# Fitting a nanobody to an acidic site with a hydrophobic edge

A surface that mixes carboxylates with hydrophobic side chains poses a chemical problem. A binder gains by burying the greasy parts, but it pays for every charge it strips of water and leaves without a partner. This site, on a DUF2384 domain-containing protein from Actinomycetes, has both kinds side by side.

Target sequence: MTNRTALESEQRPGLRAYEDSVRSTLPEVVTKLREILGVRLVAYIGNVKSTQPVATWASGQRSPGEVDADRLRLAFQIAGLLRERYSATTVQSWFKGMNPALGDIAPARVLRESDPVEVGTDLLAAAKSFAFVG

Starting nanobody (VHH): EVQLVESGGGVVQPGGSLRLSCAASGFELKLYGMSWVRQAPGKGPEWVSSIGLASSRTLYADSVKGRFTISRDNSKNTLYLQMNSLRPEDTALYYCARDRSFFPNGRYSVSSQGTLVTVSS

A model of the two together, with the target as the first chain:
């Protein structure tokens, strides 16, 4: 039993996650990302000290700064790619765990502390390696 | 502030070796991919090599592959380029850069001033 959506995912891994990341509004991104990663990890990646701003981003009442929005959107793409193969619990563990493909730094730390434009290639490569190699 | 300062250039005979160093300050080197770029007299910049967040993630221009080795020491916040079997066409101003557009775009957020490498008899 193979449907078109499942076949397309196997032929072009991560394409749907990329498309969703581009087409979704930031409130939609934050809402869905919070469902996958939990509010505390979203707050961490979004560079805020508490979880209350995450709710305001999800509702659209407030927006994060441009760089932090880029971080959240990149995290959403990565989380979506990983969710093609793994449970939300496993995806959360991947974000939090030291990653050899990132020089033993946790992906969440790279997202929070680096420029997302500059590190996106390495982060996506690490995520694809985890999702599709092995 | 965010700076990259390189050293180790000089004059060397063909077949010789040099090791370039690039010290980063104002940011943690381990959080970024890094590149070496060279510019020969009268020519535009040429990408030489890149290293990812994992030190095993390396890429080299065909012209230097097998002769040059990029590496980093994150505890010293320093990037290196080991250049062996040097040729006259390797003569250039060499600089290091932070940017992970990677290979073809040559987009760098921070770059050093450059150190001159001259390969001549």

Residues are numbered sequentially along each chain, without an antibody numbering scheme. All structures and outcomes here are computed rather than measured, with each effect resting on a model's assessment of the interface.

At the start, the target's Glu118 pairs with binder Arg98, and its Asp122 with binder Arg57. Nearby, binder Leu31 and Leu53 cover a patch that includes target Leu102, Ile105 and Val110. Each candidate is made from the current lead and compared with it.

## Around the target's Asp122, Ile105 and Thr121

R57K, in the binder's CDR2 loop, comes out behind the starting design in the prediction. Arg57 forms a salt bridge with target Asp122, whereas the lysine variant cannot be placed with confidence. The charge is unchanged, so arginine's reach or its broad guanidinium group may matter. Arg57 stays.

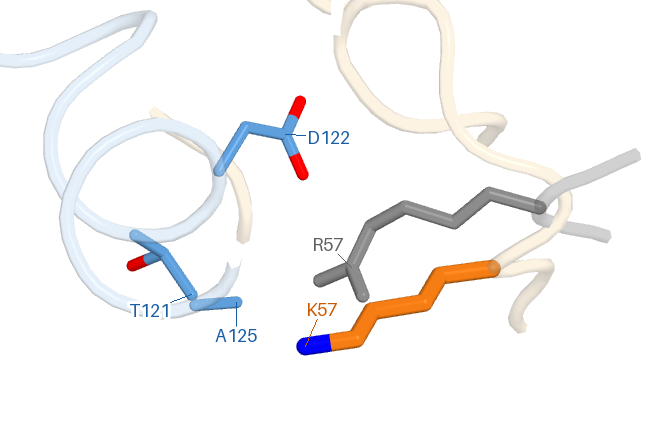
R57K beside target Thr121, Asp122 and Ala125, with the old side chain in gray, the new one in orange and target residues in blue. These views use one predicted model apiece and draw its polar contacts as dashes; the text goes by what most predictions agree on, which may be fewer bonds.

L31F, in CDR1, comes out ahead in the prediction and becomes the current lead. Like leucine, phenylalanine rests against target Ile105 and Glu113 and makes a backbone hydrogen bond to Ser114, but it also reaches target Arg109. The larger ring plausibly covers more of the nonpolar stems of these side chains. Elsewhere, binder Ser101 gains a backbone hydrogen bond to target Thr121, while binder Glu28 loses both its salt bridge to Arg109 and its close approach to the like-charged Glu113.

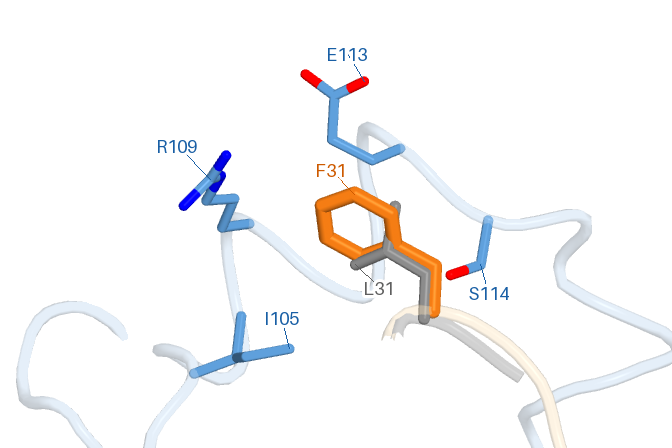
L31F among target Ile105, Arg109, Glu113 and Ser114.

With S101G, in CDR3, the candidate falls behind the current lead. Serine's backbone hydrogen bond to target Thr121 gives way to an uncertain pose. Glycine could in principle make the same bond, so the cost may come from a floppier loop.

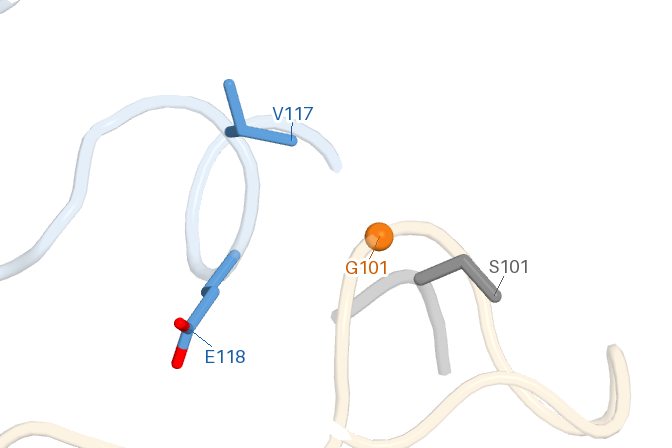
S101G with target Val117 and Glu118.

R57Q comes out far behind in the prediction. Neutral glutamine cannot reproduce the salt bridge to target Asp122, and no reliable arrangement of the complex emerges. The setback is larger than with lysine, which suggests that positive charge is part of what this position needs.

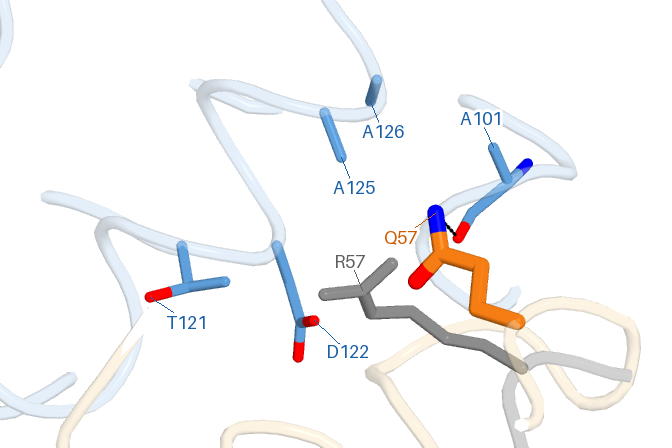
R57Q near target Ala101, Thr121, Asp122, Ala125 and Ala126.

## CDR3 and the target's Asp115 and Glu118

D99P puts the candidate far ahead in the prediction, making L31F/D99P the current lead. Both aspartate and proline only graze target Glu118, and the contacts change next door. Binder Arg100 goes from simply leaning on Glu118 to forming salt bridges with it and with target Asp115, while binder Ser101 gives up its bond to Thr121. Proline may hold the loop in a shape that presents the arginine well, and removing a negative charge near an acidic surface could also help.

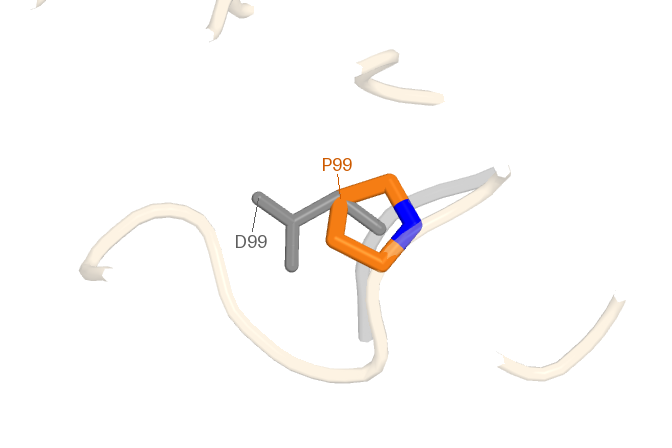
D99P, with no target residue close enough to be drawn.

The next candidate, R100W, lands far behind. Tryptophan cannot replace arginine's salt bridges to target Asp115 and Glu118, and the model no longer settles on a pose. Aromatic bulk appears to be a poor substitute for charge here.

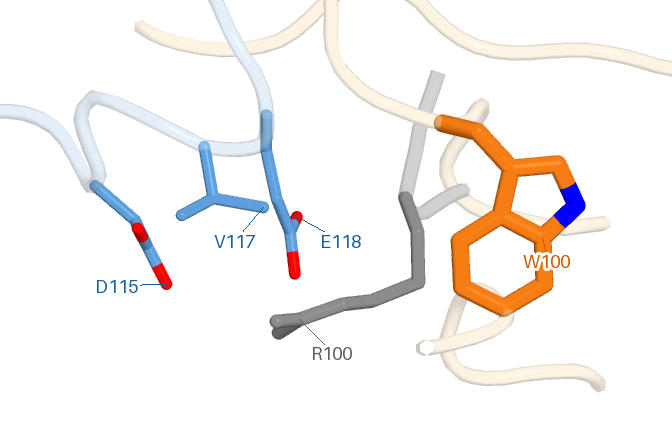
R100W with target Asp115, Val117 and Glu118.

S101D also comes out far behind in the prediction. Serine and aspartate alike just brush target Thr121, but binder Arg100 loses its salt bridge to target Asp115. The added carboxylate may compete for the arginine or be repelled by the acidic site, so a residue with little direct contact can still matter.

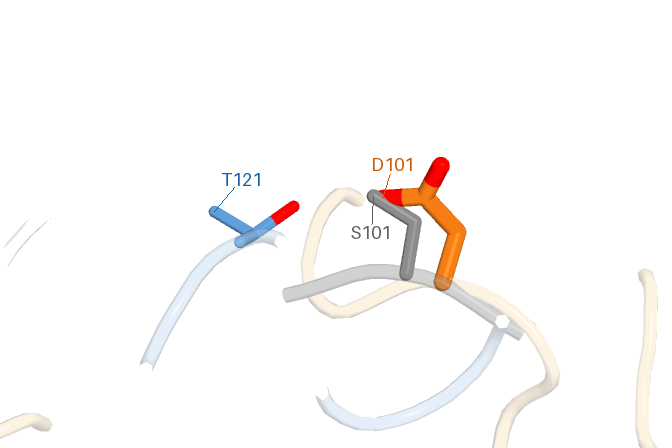
S101D beside target Thr121.

## From the target's Leu102 to the helix bearing Glu118

In CDR2, L53W leaves the candidate far behind the current lead. Leu53 nestles against target Leu102, Val110 and Asp122, and makes a backbone hydrogen bond to that aspartate. The tryptophan variant has no dependable placement, probably because its rigid indole is too large for this space.

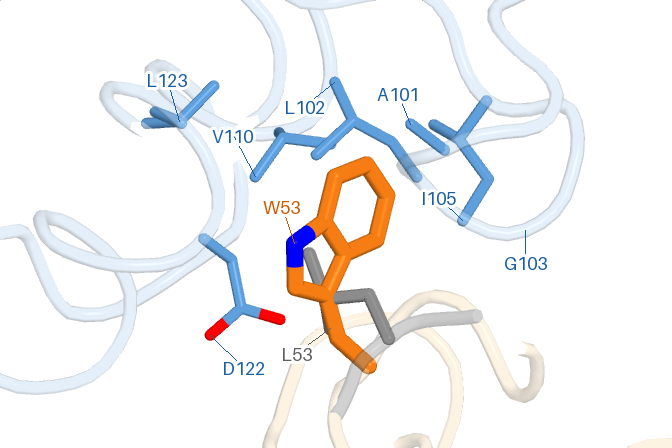
L53W laid onto the earlier design's pose, among target residues including Leu102, Ile105, Val110 and Asp122.

G33P, in CDR1, comes out ahead in the prediction and is carried forward with L31F/D99P. Glycine has no consistent contact with the target, whereas the proline ring sits against target Glu118. Proline adds a compact surface and restricts the backbone, and either could account for the gain.

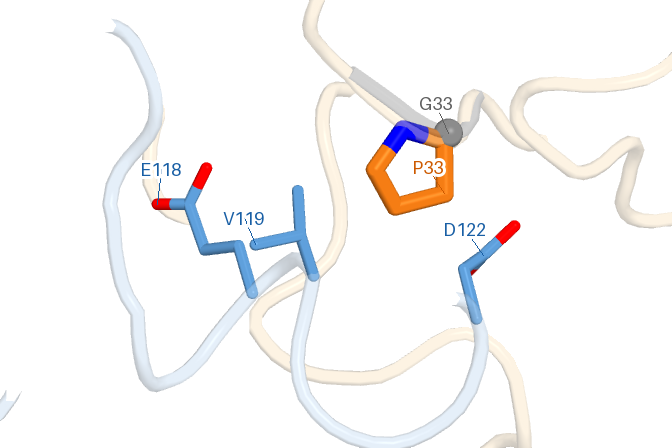
G33P with target Glu118, Val119 and Asp122.

At the same position, P33Q drops far behind the new lead. Glutamine trades proline's packing for a hydrogen bond to the backbone of target Glu118. Meanwhile, binder Arg100 loses its packing against target Val117, as does binder Phe103 against target Thr121. The longer, more flexible residue may disturb the fit of CDR3 by more than its hydrogen bond repays.

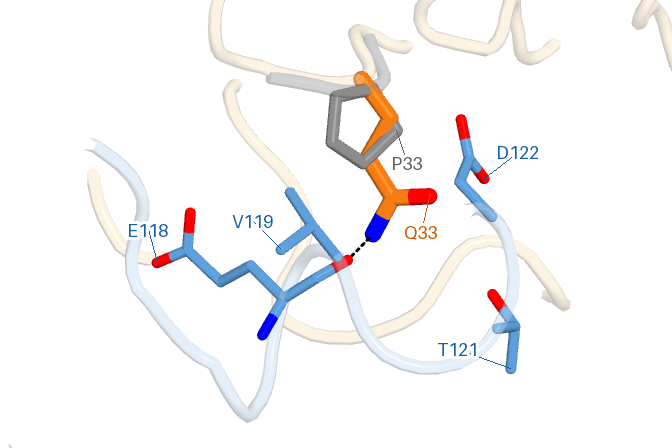
P33Q near target Glu118, Val119, Thr121 and Asp122.

The prediction places F102L, in the binder's CDR3, far behind. Phenylalanine only skims target Glu118, Thr121 and Asp122. Leucine settles against Thr121, but binder Arg57 stops packing against Asp122. These modest shifts do not explain so large a loss.

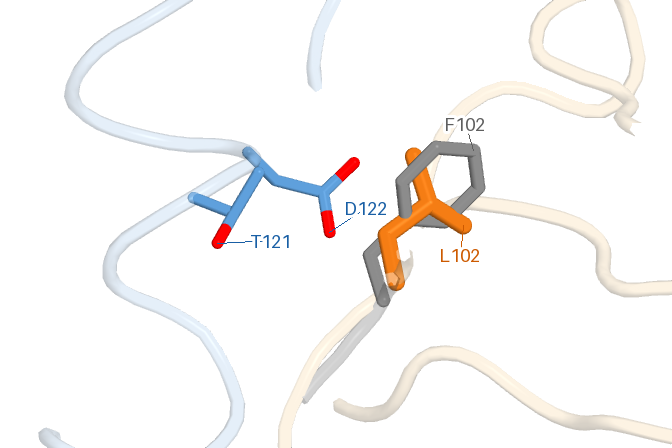
F102L beside target Thr121 and Asp122.

L53M comes out behind in the prediction. Methionine keeps leucine's contacts with target Leu102, Val110 and Asp122, including the backbone hydrogen bond, and even adds target Val119, so the contacts alone do not account for the result. Together with tryptophan, it suggests that leucine's compact, branched shape suits this spot better than a longer or bulkier one.

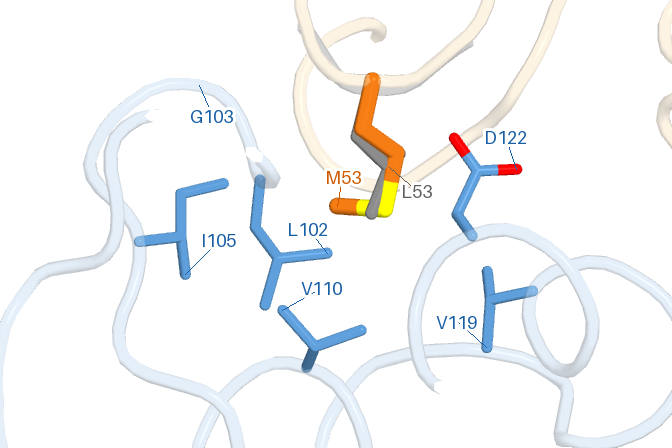
L53M among target residues including Leu102, Val110, Val119 and Asp122.

## The target's carboxylates and the Ile105 patch

With R100G, the candidate trails far behind the current lead. Arginine bridges to target Asp115 and Glu118 and lies along Val117, while glycine hardly reaches Val117 or Glu118. Binder Arg57 also loses its packing against target Asp122. Since both glycine and tryptophan fare poorly, the position likely needs a long, positively charged side chain.

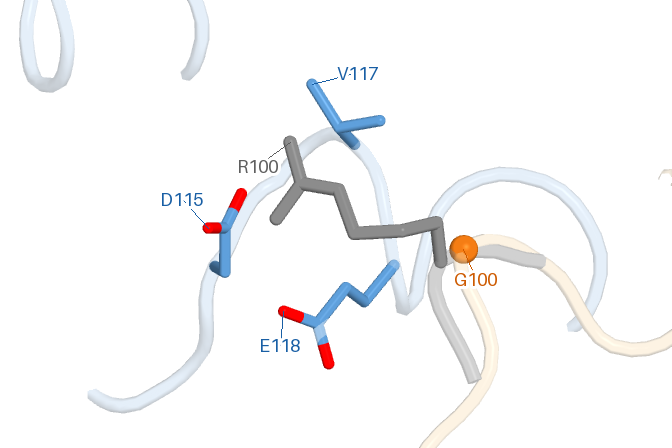
R100G with target Asp115, Val117 and Glu118.

R57Y comes out far behind in the prediction. Arginine both lies against target Asp122 and pairs with its charge, whereas the tyrosine variant's placement is uncertain. As with glutamine, the likely cost is leaving that carboxylate without a positive partner.

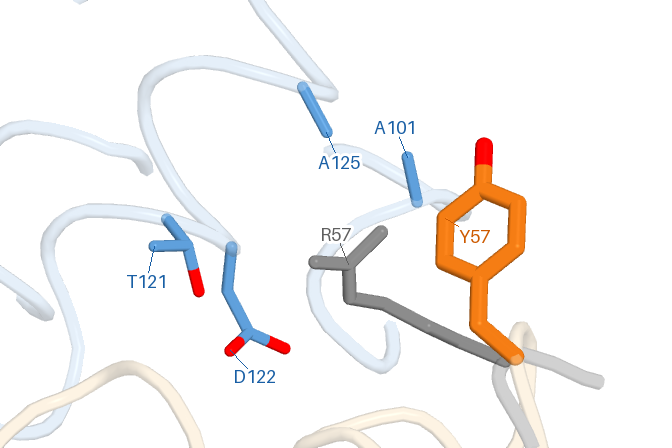
R57Y laid onto the earlier design's pose, near target Ala101, Thr121, Asp122 and Ala125.

Back in CDR1, F31R falls far behind. Phe31 spreads over target Ile105, Arg109 and Glu113, with a backbone hydrogen bond to Ser114, but the arginine variant yields no trustworthy pose. It presumably offers poorer cover for Ile105 and brings a like charge toward Arg109.

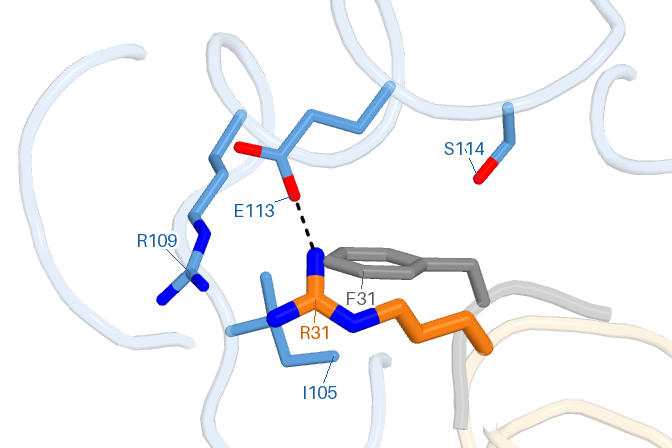
F31R among target Ile105, Arg109, Glu113 and Ser114.

## The whole interface

The best design in the series is L31F/G33P/D99P. It comes out far ahead of the start in the prediction, and its interface is modelled with confidence.

Final sequence: EVQLVESGGGVVQPGGSLRLSCAASGFELKFYPMSWVRQAPGKGPEWVSSIGLASSRTLYADSVKGRFTISRDNSKNTLYLQMNSLRPEDTALYYCARPRSFFPNGRYSVSSQGTLVTVSS

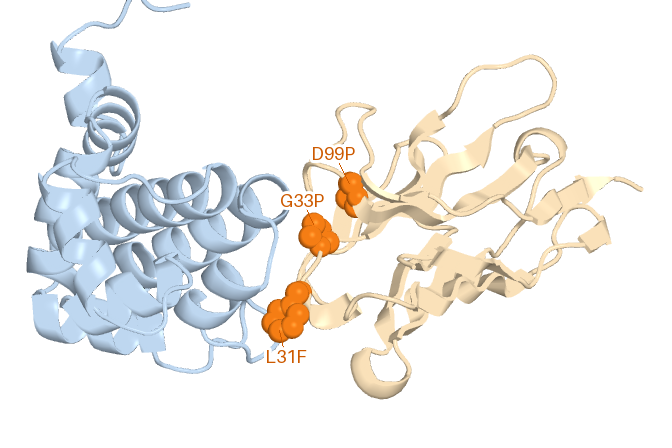
The final complex, with the target in pale blue, the binder in pale orange and the side chains that differ from the start as orange spheres.

The predictions favor a binder that meets this target's carboxylates with arginine: Arg57 for target Asp122, and Arg100 for target Asp115 and Glu118. Binder Arg98 and Ser109 also engage Glu118, though no candidate tests them. On the hydrophobic patch, the preference is for an aromatic ring at binder position 31, over target Ile105 and Arg109, and for leucine at 53, against target Leu102 and Val110. Prolines at binder positions 33 and 99 are favored too, perhaps because they steady the loops, and Ser101 and Phe102 are best kept despite their light contact.

The predictions argue against replacing binder Arg57 or Arg100, especially with a neutral residue. They also disfavor aspartate on either side of Arg100, glycine at 101, glutamine at 33, a longer or bulkier side chain at 53, and a positive charge at 31.